Recognition of a Nocardia TetR/AcrR regulator by a two-helix minibinder

A surface that mixes charged and nonpolar groups poses a double problem: a partner must cover the greasy patches while replacing the hydrogen bonds that polar groups lose when water is displaced. The site studied here, on a TetR/AcrR family transcriptional regulator from Nocardia, was such a surface. All structures were computed models, and all binding outcomes were predicted from them rather than measured.

The target sequence: MRLNVTAVNMDVVASPGLIAQPCSHWSRFAEPMDVTVVNTGGGYAILDVMTPAAASADRHRPYHHGSLRAALVDAGIVLAREGGPDRVVLREAARAAGVSHSAAYRHFADREALLAEVSRQARSELASRMRHHIDDATDPVSRLGAVGTAYVDFALTEPGLFRTAFDSHPTPGSDYQHDPSTTGEVEPQARGAEPFDVLNQVLDEVQSAGLLDPRRRPGAAIAAWSAIHGLASLLIDGPLPTTKADIDFALGQVLELVARGLLQLPQVSDGSPSG

The starting binder, of 66 residues: SREALEARLQELVDQIFQANEDHHVAAKAVEARGGPGAEEEAERLYREYMRRLASIHRQIIEGFQQ

Folding the sequences together gives this model.
């Protein structure tokens, strides 16, 4: 029988409040931040559901403000953390939330409906981490590096959520170009709710600083995203080595490559070379 | 001139490459040595590396924004 490394680490993680101060050092990113998890013989209990909280969402209960739908999504997130998108099954989420199968189907028509919402929330968590990393940086070039660092950190510390976030279809930039009309339609509190939106905001800052040729801007997000996503996938699924020094090096190489490709002075539009 | 600015920008990006190489060599040496204090030394090296990157990034921004 193999020891569950997650269960051992969870006992240590449950004690400290250090997760409120993430840094770029990867050893700190490896610590679980959001969850106290109990190993129940191959499954994990969900955190915020006591006993049949989802069933009580259909009644006037004075002590809960959650809904049955929210309880099912929370259970789905726990399942995703345990084993990625294949673990997100409506019947299992209902069981974990203490909800009848028929009640669950009133909220989610099928597994794919639940999985889509869990995936959206996993992407929202990634976007939140990206924003936290860029808040520590004071210039657009450092912010571009920080979104890449946050991306890899999320994949390494939350591999189940990471796989779930991108399980179905690529969502940001399905046409592979920045669309300002889409960005302008988002309400302020929802701005940057998707990882793609956060990346585009930073690329707009780099362009405004005069360091990104406008001709390259439409494809810049897909290029940067593809590079960092490929690195993240190779780290969590192999074959890249995962010592701290190897992770630092691989990330540094990818971020330097992206910087070299993107940080360029705009060309003169009439085609006149300066030399 | 524009050519001088482009050369300076690439020079700063080359410094990013050098910072990555220097950190890799130092971090691998600490990992290979191991022992008491290796984690603290690795953290110190990483903070130095991140400060070096931040300095290069600021030079890029300050040199080209005016």
């Amino acid at each position: 029988m193999r020891l569950n490394v997650t269960a051992v680490n969870m006992d240590v993680v449950a004690s400290p409040g250090l997760i409120a101060q993430p840094c770029s050092h990867w050893s700190r990113f490896a610590e679980p931040m959001d969850v106290t998890v109990v190993n129940t013989g191959g499954g994990y209990a969900i955190l915020d559901v006591m006993t049949p909280a989802a069933a009580s969402a259909d009644r006037h209960r004075p002590y809960h403000h959650g809904s049955l739908r929210a309880a099912l999504v929370d259970a789905g997130i726990v399942l995703a953390r345990e084993g990625g998108p294949d673990r997100v099954v409506l019947r299992e989420a209902a069981r974990a939330a203490g909800v009848s199968h028929s009640a669950a189907y009133r909220h989610f028509a099928d597994r794919e409906a639940l999985l889509a919402e869990v995936s959206r929330q996993a992407r929202s968590e990634l976007a939140s981490r990206m924003r936290h990393h860029i808040d520590d940086a004071t210039d657009p070039v450092s912010r571009l590096g920080a979104v890449g660092t946050a991306y890899v950190d999320f994949a390494l510390t939350e591999p189940g959520l990471f796989r779930t976030a991108f399980d179905s279809h690529p969502t940001p930039g399905s046409d592979y170009q920045h669309d300002p009309s889409t960005t302008g339609e988002v309400e302020p509190q929802a701005r940057g709710a998707e990882p793609f939106d956060v990346l585009n905001q930073v690329l707009d800052e780099v362009q405004s600083a005069g360091l990104l040729d406008p001709r390259r801007r439409p494809g810049a997000a897909i290029a940067a995203w593809s590079a960092i996503h490929g690195l993240a996938s190779l780290l969590i699924d192999g074959p890249l080595p995962t010592t701290k020094a190897d992770i630092d090096f691989a990330l540094g190489q990818v971020l330097e490559l992206v910087a070299r490709g993107l940080l360029q002075l705009p060309q003169v539009s009439d085609g006149s070379p300066s030399g | 001139s524009r050519e001088a600015l482009e050369a300076r920008l690439q020079e700063l990006v080359d410094q990013i490459f050098q910072a990555n190489e220097d950190h890799h060599v130092a971090a691998k040496a600490v990992e290979a040595r191991g022992g008491p204090g290796a984690e603290e030394e690795a953290e110190r090296l990483y903070r130095e590396y991140m400060r070096r990157l931040a300095s290069i990034h600021r030079q890029i921004i300050e040199g080209f924004q005016q």

The binder's first helix lay along a target helix bearing A245, D248, F249, G252, E256 and R260, and reached the loop around L265. Its second helix met the target near V141 and L211. Each mutant was made from the current lead, initially this starting design, and compared with it.

The mutation H to Y at position 23 was expected to weaken the complex greatly. In the first helix, the binder's H23 had rested against the target's D248 and hydrogen bonded to it. The mutant could not be placed reliably on the target, so its contacts were unknown, but the longer tyrosine may not have fitted where the imidazole met the carboxylate.

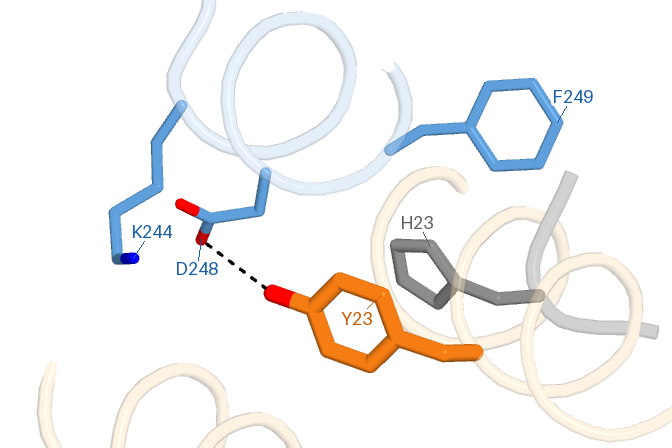
H to Y at position 23, with the old side chain gray, the new one orange and target residues K244, D248 and F249 blue. Each close-up shows one of several predicted models, with close polar atoms joined by dashes; the text follows the consensus of the predictions, so the two can differ.

Checked in silico, V to L at position 13 looked like a large upgrade. Valine at this first-helix position had packed against the target's R260. Leucine kept that contact, reached A259 as well and made a backbone hydrogen bond to R260, although the binder's L9 left the target's L263. The extra carbon probably let the side chain fill the space more completely. This mutant became the current lead.

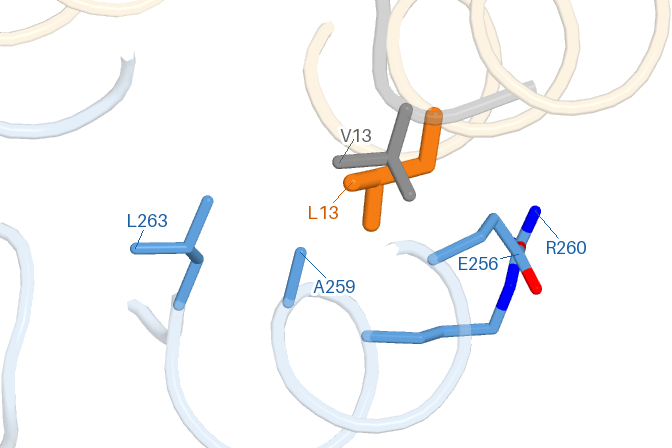
V to L at position 13, with target residues E256, A259, R260 and L263.

All told, the mutant combining R to E at position 2, E to Y at position 31 and Y to K at position 49 was predicted to bind far more weakly. At one end of the first helix, E2 touched the target's V268 but lacked the arginine's hydrogen bonds to the L265 and P266 backbone. At the other, Y31 lay against the target's K244 and A245 without the glutamate's bonds to T243 and the A245 backbone. Position 49 stayed marginal, and the bond between binder H23 and target D248 disappeared. Lost polar anchors were a plausible cause, though no single mutation could be blamed.

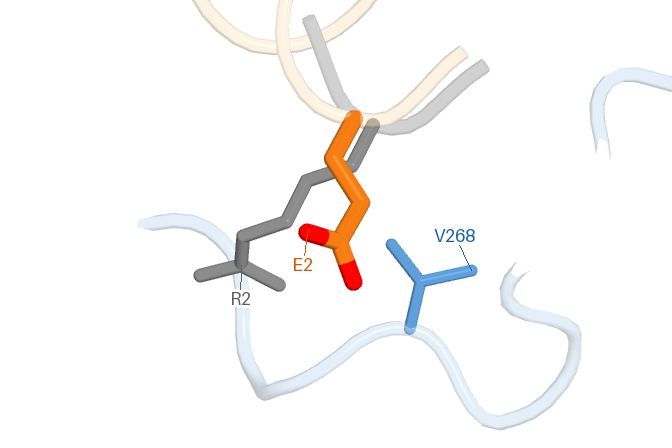
R to E at position 2 near target V268, with the old binder laid onto the new pose.

In the model, F to G at position 64 made binding no different. Near the end of the second helix, F64 had covered the target's L211 and L265, whereas glycine only grazed P266. The binder's R2 also lost its hold on that loop, but its L9 settled against the target's Q264 and L265, perhaps in compensation. The current lead was retained.

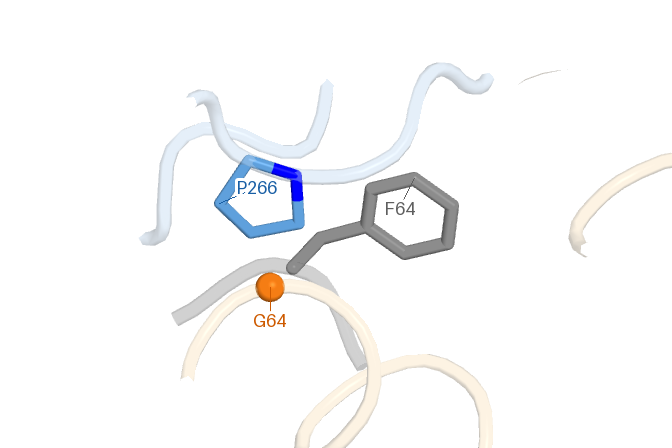
F to G at position 64 near target P266, with the old binder laid onto the new pose.

Compared with the current lead, L to E at position 13 produced much looser predicted binding. Leucine had lain against the target's A259 and R260, and the mutant gave no dependable arrangement of the complex. A nearby arginine might seem to invite a carboxylate, but the position apparently needed nonpolar contact, and removing water from a charge is costly.

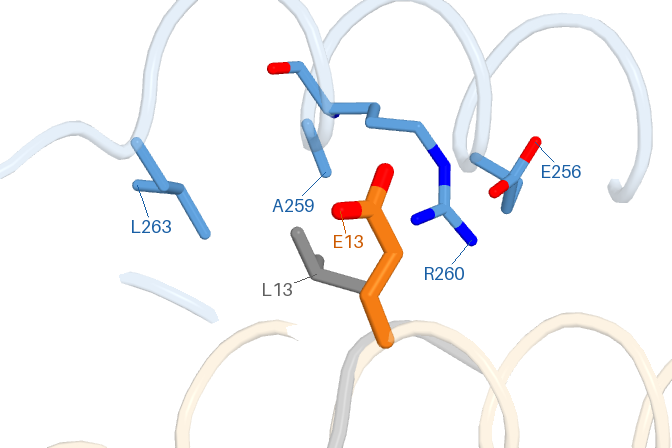
L to E at position 13, overlaid on the earlier pose beside target A259 and R260.

Together, H to Y at position 24, M to K at position 50 and F to G at position 64 were expected to leave the complex about as stable. In the first helix, histidine had touched the target's F249; tyrosine also reached A245 and hydrogen bonded to D246. K50 scarcely met the target, and G64 again gave up contact with its L211 and L265. Gains and losses may have cancelled, and the mutant was set aside.

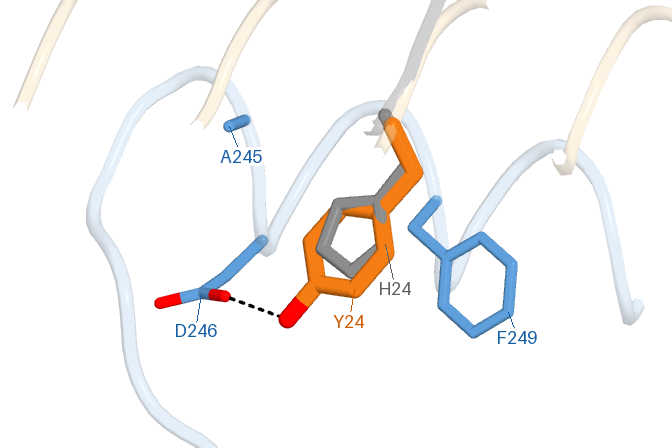
H to Y at position 24, with target residues A245, D246 and F249.

When modeled, F to S at position 17, H to Y at position 24 and F to G at position 64 looked like an upgrade. Midway along the first helix, serine replaced a ring pressed against the target's E256 with a hydrogen bond to it. Y24 again bonded to the target's D246, G64 made no lasting contact, and the binder shifted, bringing its L5, R8 and L9 against the target loop. A hydroxyl suits a carboxylate better than a phenyl ring does, and the preceding mutant pointed toward S17 as the cause, but serine was never tested alone. All three mutations entered the current lead.

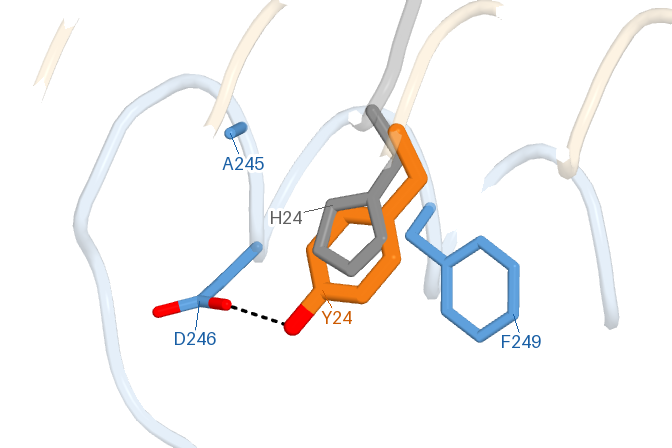
H to Y at position 24 in this combination, beside target A245, D246 and F249.

Overall, the mutant with N to F at position 20 was predicted to bind much more weakly. This first-helix asparagine had hydrogen bonded to the target's E256 and to the backbone of G252, which has no side chain to shield it. Phenylalanine touched both residues and F249 but could form neither bond. The binder moved, and its H23 and A27 lost their partners, suggesting that the ring was also too bulky for so close an approach.

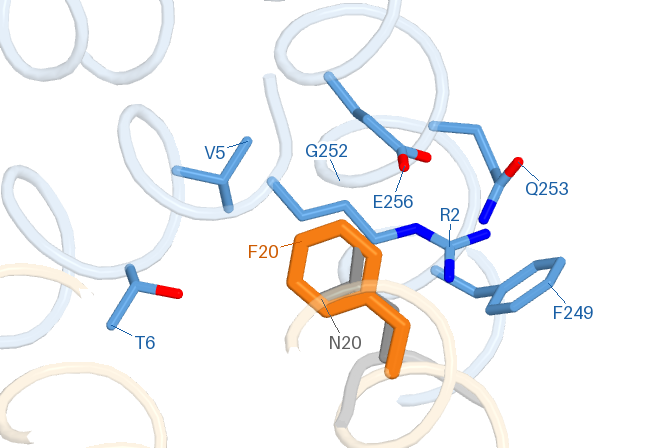
N to F at position 20 near target F249, G252 and E256, with the old binder laid onto the new pose.

The mutations E to Y at position 21, E to N at position 31 and Y to I at position 49 made computed binding far weaker. Y21 gained contact with the target's F249, but the shorter, neutral N31 lost the hydrogen bonds to T243 and the backbone of K244 and A245, and I49 had no steady partner. In the shifted complex, the binder's N20 left the target's G252. A carboxylate suits the exposed amides at the start of a helix, making the loss of E31 a likely cause, although both mutants lacking it also lacked Y49.

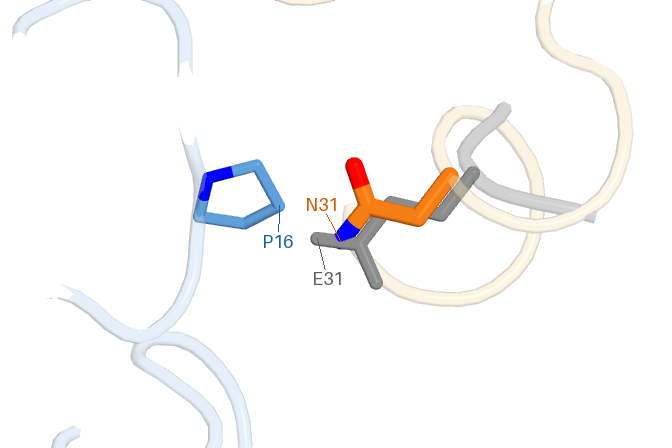
E to N at position 31, with target P16 and the old binder laid onto the new pose.

Relative to the current lead, Q to E at position 10, Q to E at position 15 and Y to H at position 24 produced roughly equivalent predicted binding. E10 turned a hydrogen bond with the target's R260 into a salt bridge, while E15 stayed out of the interface. H24 still met the target's A245 and F249 and bonded to D246. These conservative first-helix mutations seemed to preserve the existing pairings, and none was carried forward.

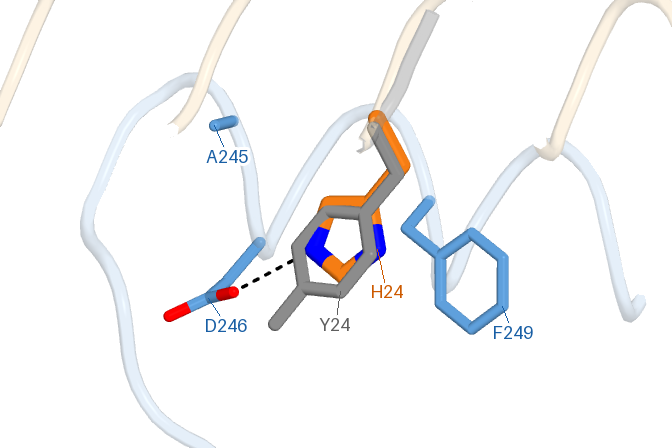
Y to H at position 24, with target residues A245, D246 and F249.

The combination of Y to F at position 24, I to L at position 60 and I to F at position 61 was expected to leave affinity essentially unchanged. F24 lost the bond to the target's D246 but stayed against A245 and F249, hinting that the ring mattered more than the hydroxyl. In the second helix, L60 traded the target's L265 for V141, and F61 traded V141 and L211 for A209. This nonpolar patch appeared to accept more than one packing arrangement, and the current lead stood.

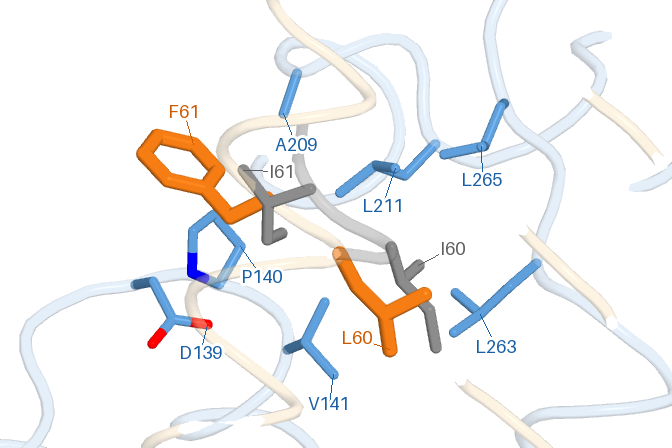
I to F at position 61 and I to L at position 60, with target residues including P140, V141, A209 and L211.

Assessed computationally, S to R at position 17, N to Y at position 20 and E to M at position 43 looked like a severe downgrade. S17 and N20 had both hydrogen bonded to the target's E256, while E43, in the second helix, had no stable partner. No trustworthy complex emerged. The earlier aromatic mutation at position 20 made tyrosine a suspect, but the three effects could not be separated.

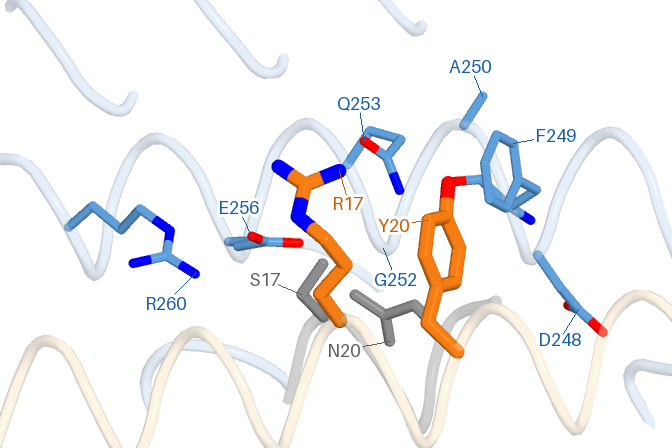
N to Y at position 20 and S to R at position 17, overlaid on the earlier pose near target G252, E256 and R260.

On balance, the mutant with L to I at position 9, A to L at position 42 and Q to I at position 65 bound no differently in the predictions. I9 kept the target's L265 but released L263 and Q264, while L42 and I65 in the second helix merely brushed the surface. As the binder shifted, its R2 regained the loop backbone and its L5 and R8 let go. The exchange seemed even, and the mutations were not kept.

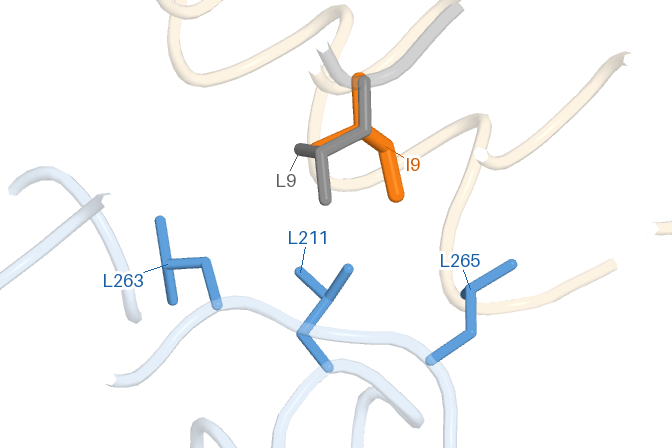
L to I at position 9 near target L211, L263 and L265, with the old binder laid onto the new pose.

The mutation L to Y at position 5 made no appreciable difference to modeled binding. Early in the first helix, leucine had touched the target's L265 and Q267; tyrosine only skimmed P266, while the binder's I16 gained contact with the target's E256. Packing at this edge apparently counted for little, and leucine was retained.

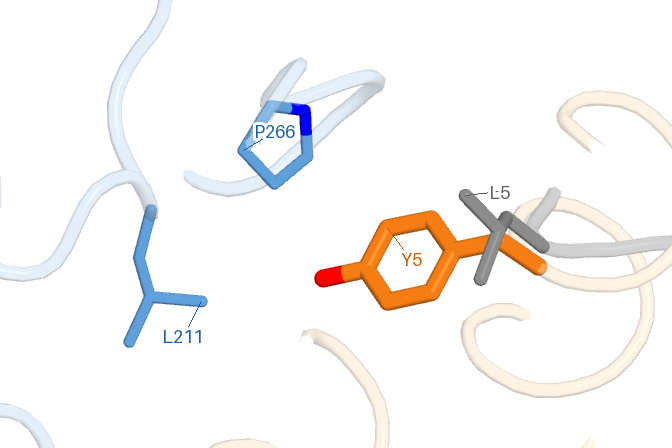
L to Y at position 5 near target L211 and P266, with the old binder laid onto the new pose.

Set against the current lead, G to V at position 63 produced tighter predicted binding. Neither residue, late in the second helix, did more than graze the target loop. The binder shifted so that its R2 bonded to the backbone of the target's L265 and P266 and its E6 met L265, while its L5, R8 and L9 lost loop contacts. These exchanges did not clearly explain the gain; replacing a flexible glycine may have steadied the helix. V63 joined the current lead.

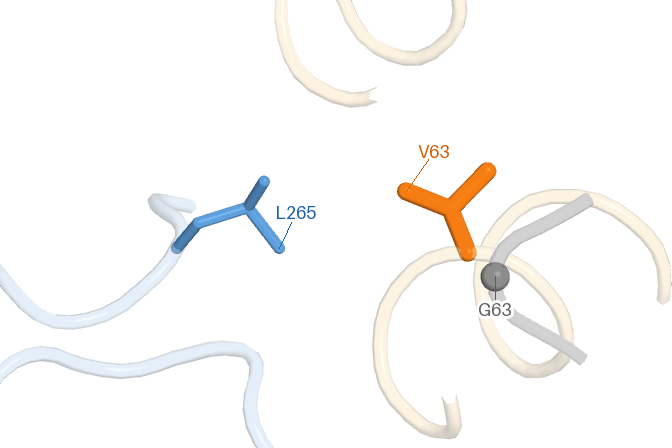
G to V at position 63 near target L265, with the old binder laid onto the new pose.

The mutation Y to V at position 24 was expected to weaken the complex sharply. Tyrosine had covered the target's A245 and F249 and bonded to D246, whereas the valine mutant found no convincing placement. Because histidine and phenylalanine had both been tolerated here, the short, branched side chain probably lacked the reach and flat face needed to meet F249.

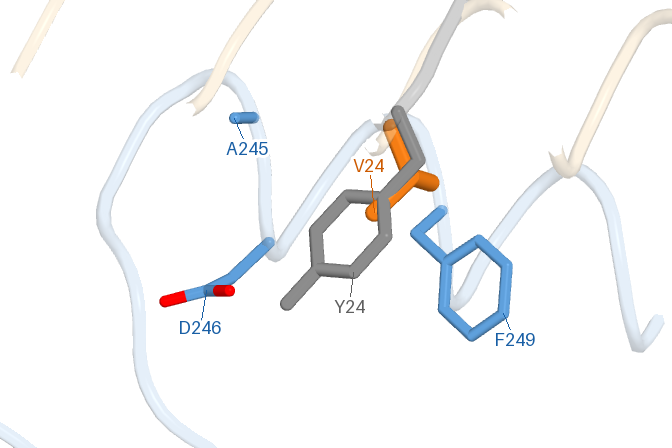
Y to V at position 24, overlaid on the earlier pose beside target A245, D246 and F249.

The best design of the series carried V to L at position 13, F to S at position 17, H to Y at position 24, G to V at position 63 and F to G at position 64. Its interface was modeled with confidence, and it was predicted to bind far better than the starting binder.

Its sequence: SREALEARLQELLDQISQANEDHYVAAKAVEARGGPGAEEEAERLYREYMRRLASIHRQIIEVGQQ

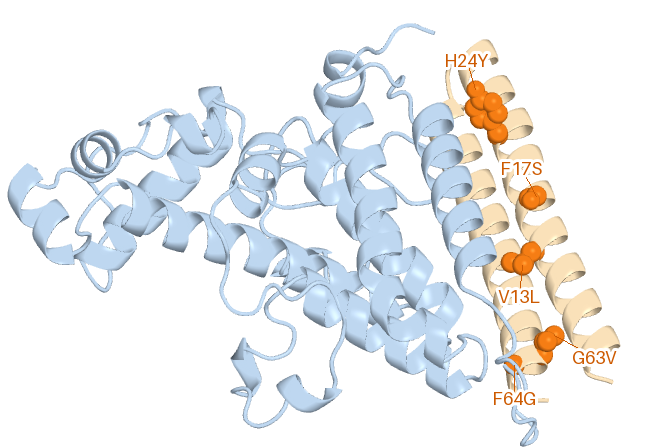
The whole final complex, with the target pale blue, the binder pale orange and the side chains that differ from the start as orange spheres.

The predictions favored a binder whose first helix matched the target helix in both size and polarity. This meant a nonpolar leucine at position 13 against the target's A259 and R260, a compact hydrogen-bonding asparagine at 20 over G252, histidine at 23 beside D248, and an aromatic ring at 24 against F249. Evidence from combined mutations also supported serine at 17 beside the target's E256 and glutamate at 31 where the target helix began. In the second helix, valine was preferred to glycine at 63, and positions 60 and 61 accepted other nonpolar side chains. Binder positions 5, 9 and 64, near the target loop, were forgiving. The changes to avoid, by these predictions, were a negative charge at 13, large rings at 20, tyrosine at 23, a small branched residue at 24 and, probably, loss of the carboxylate at 31.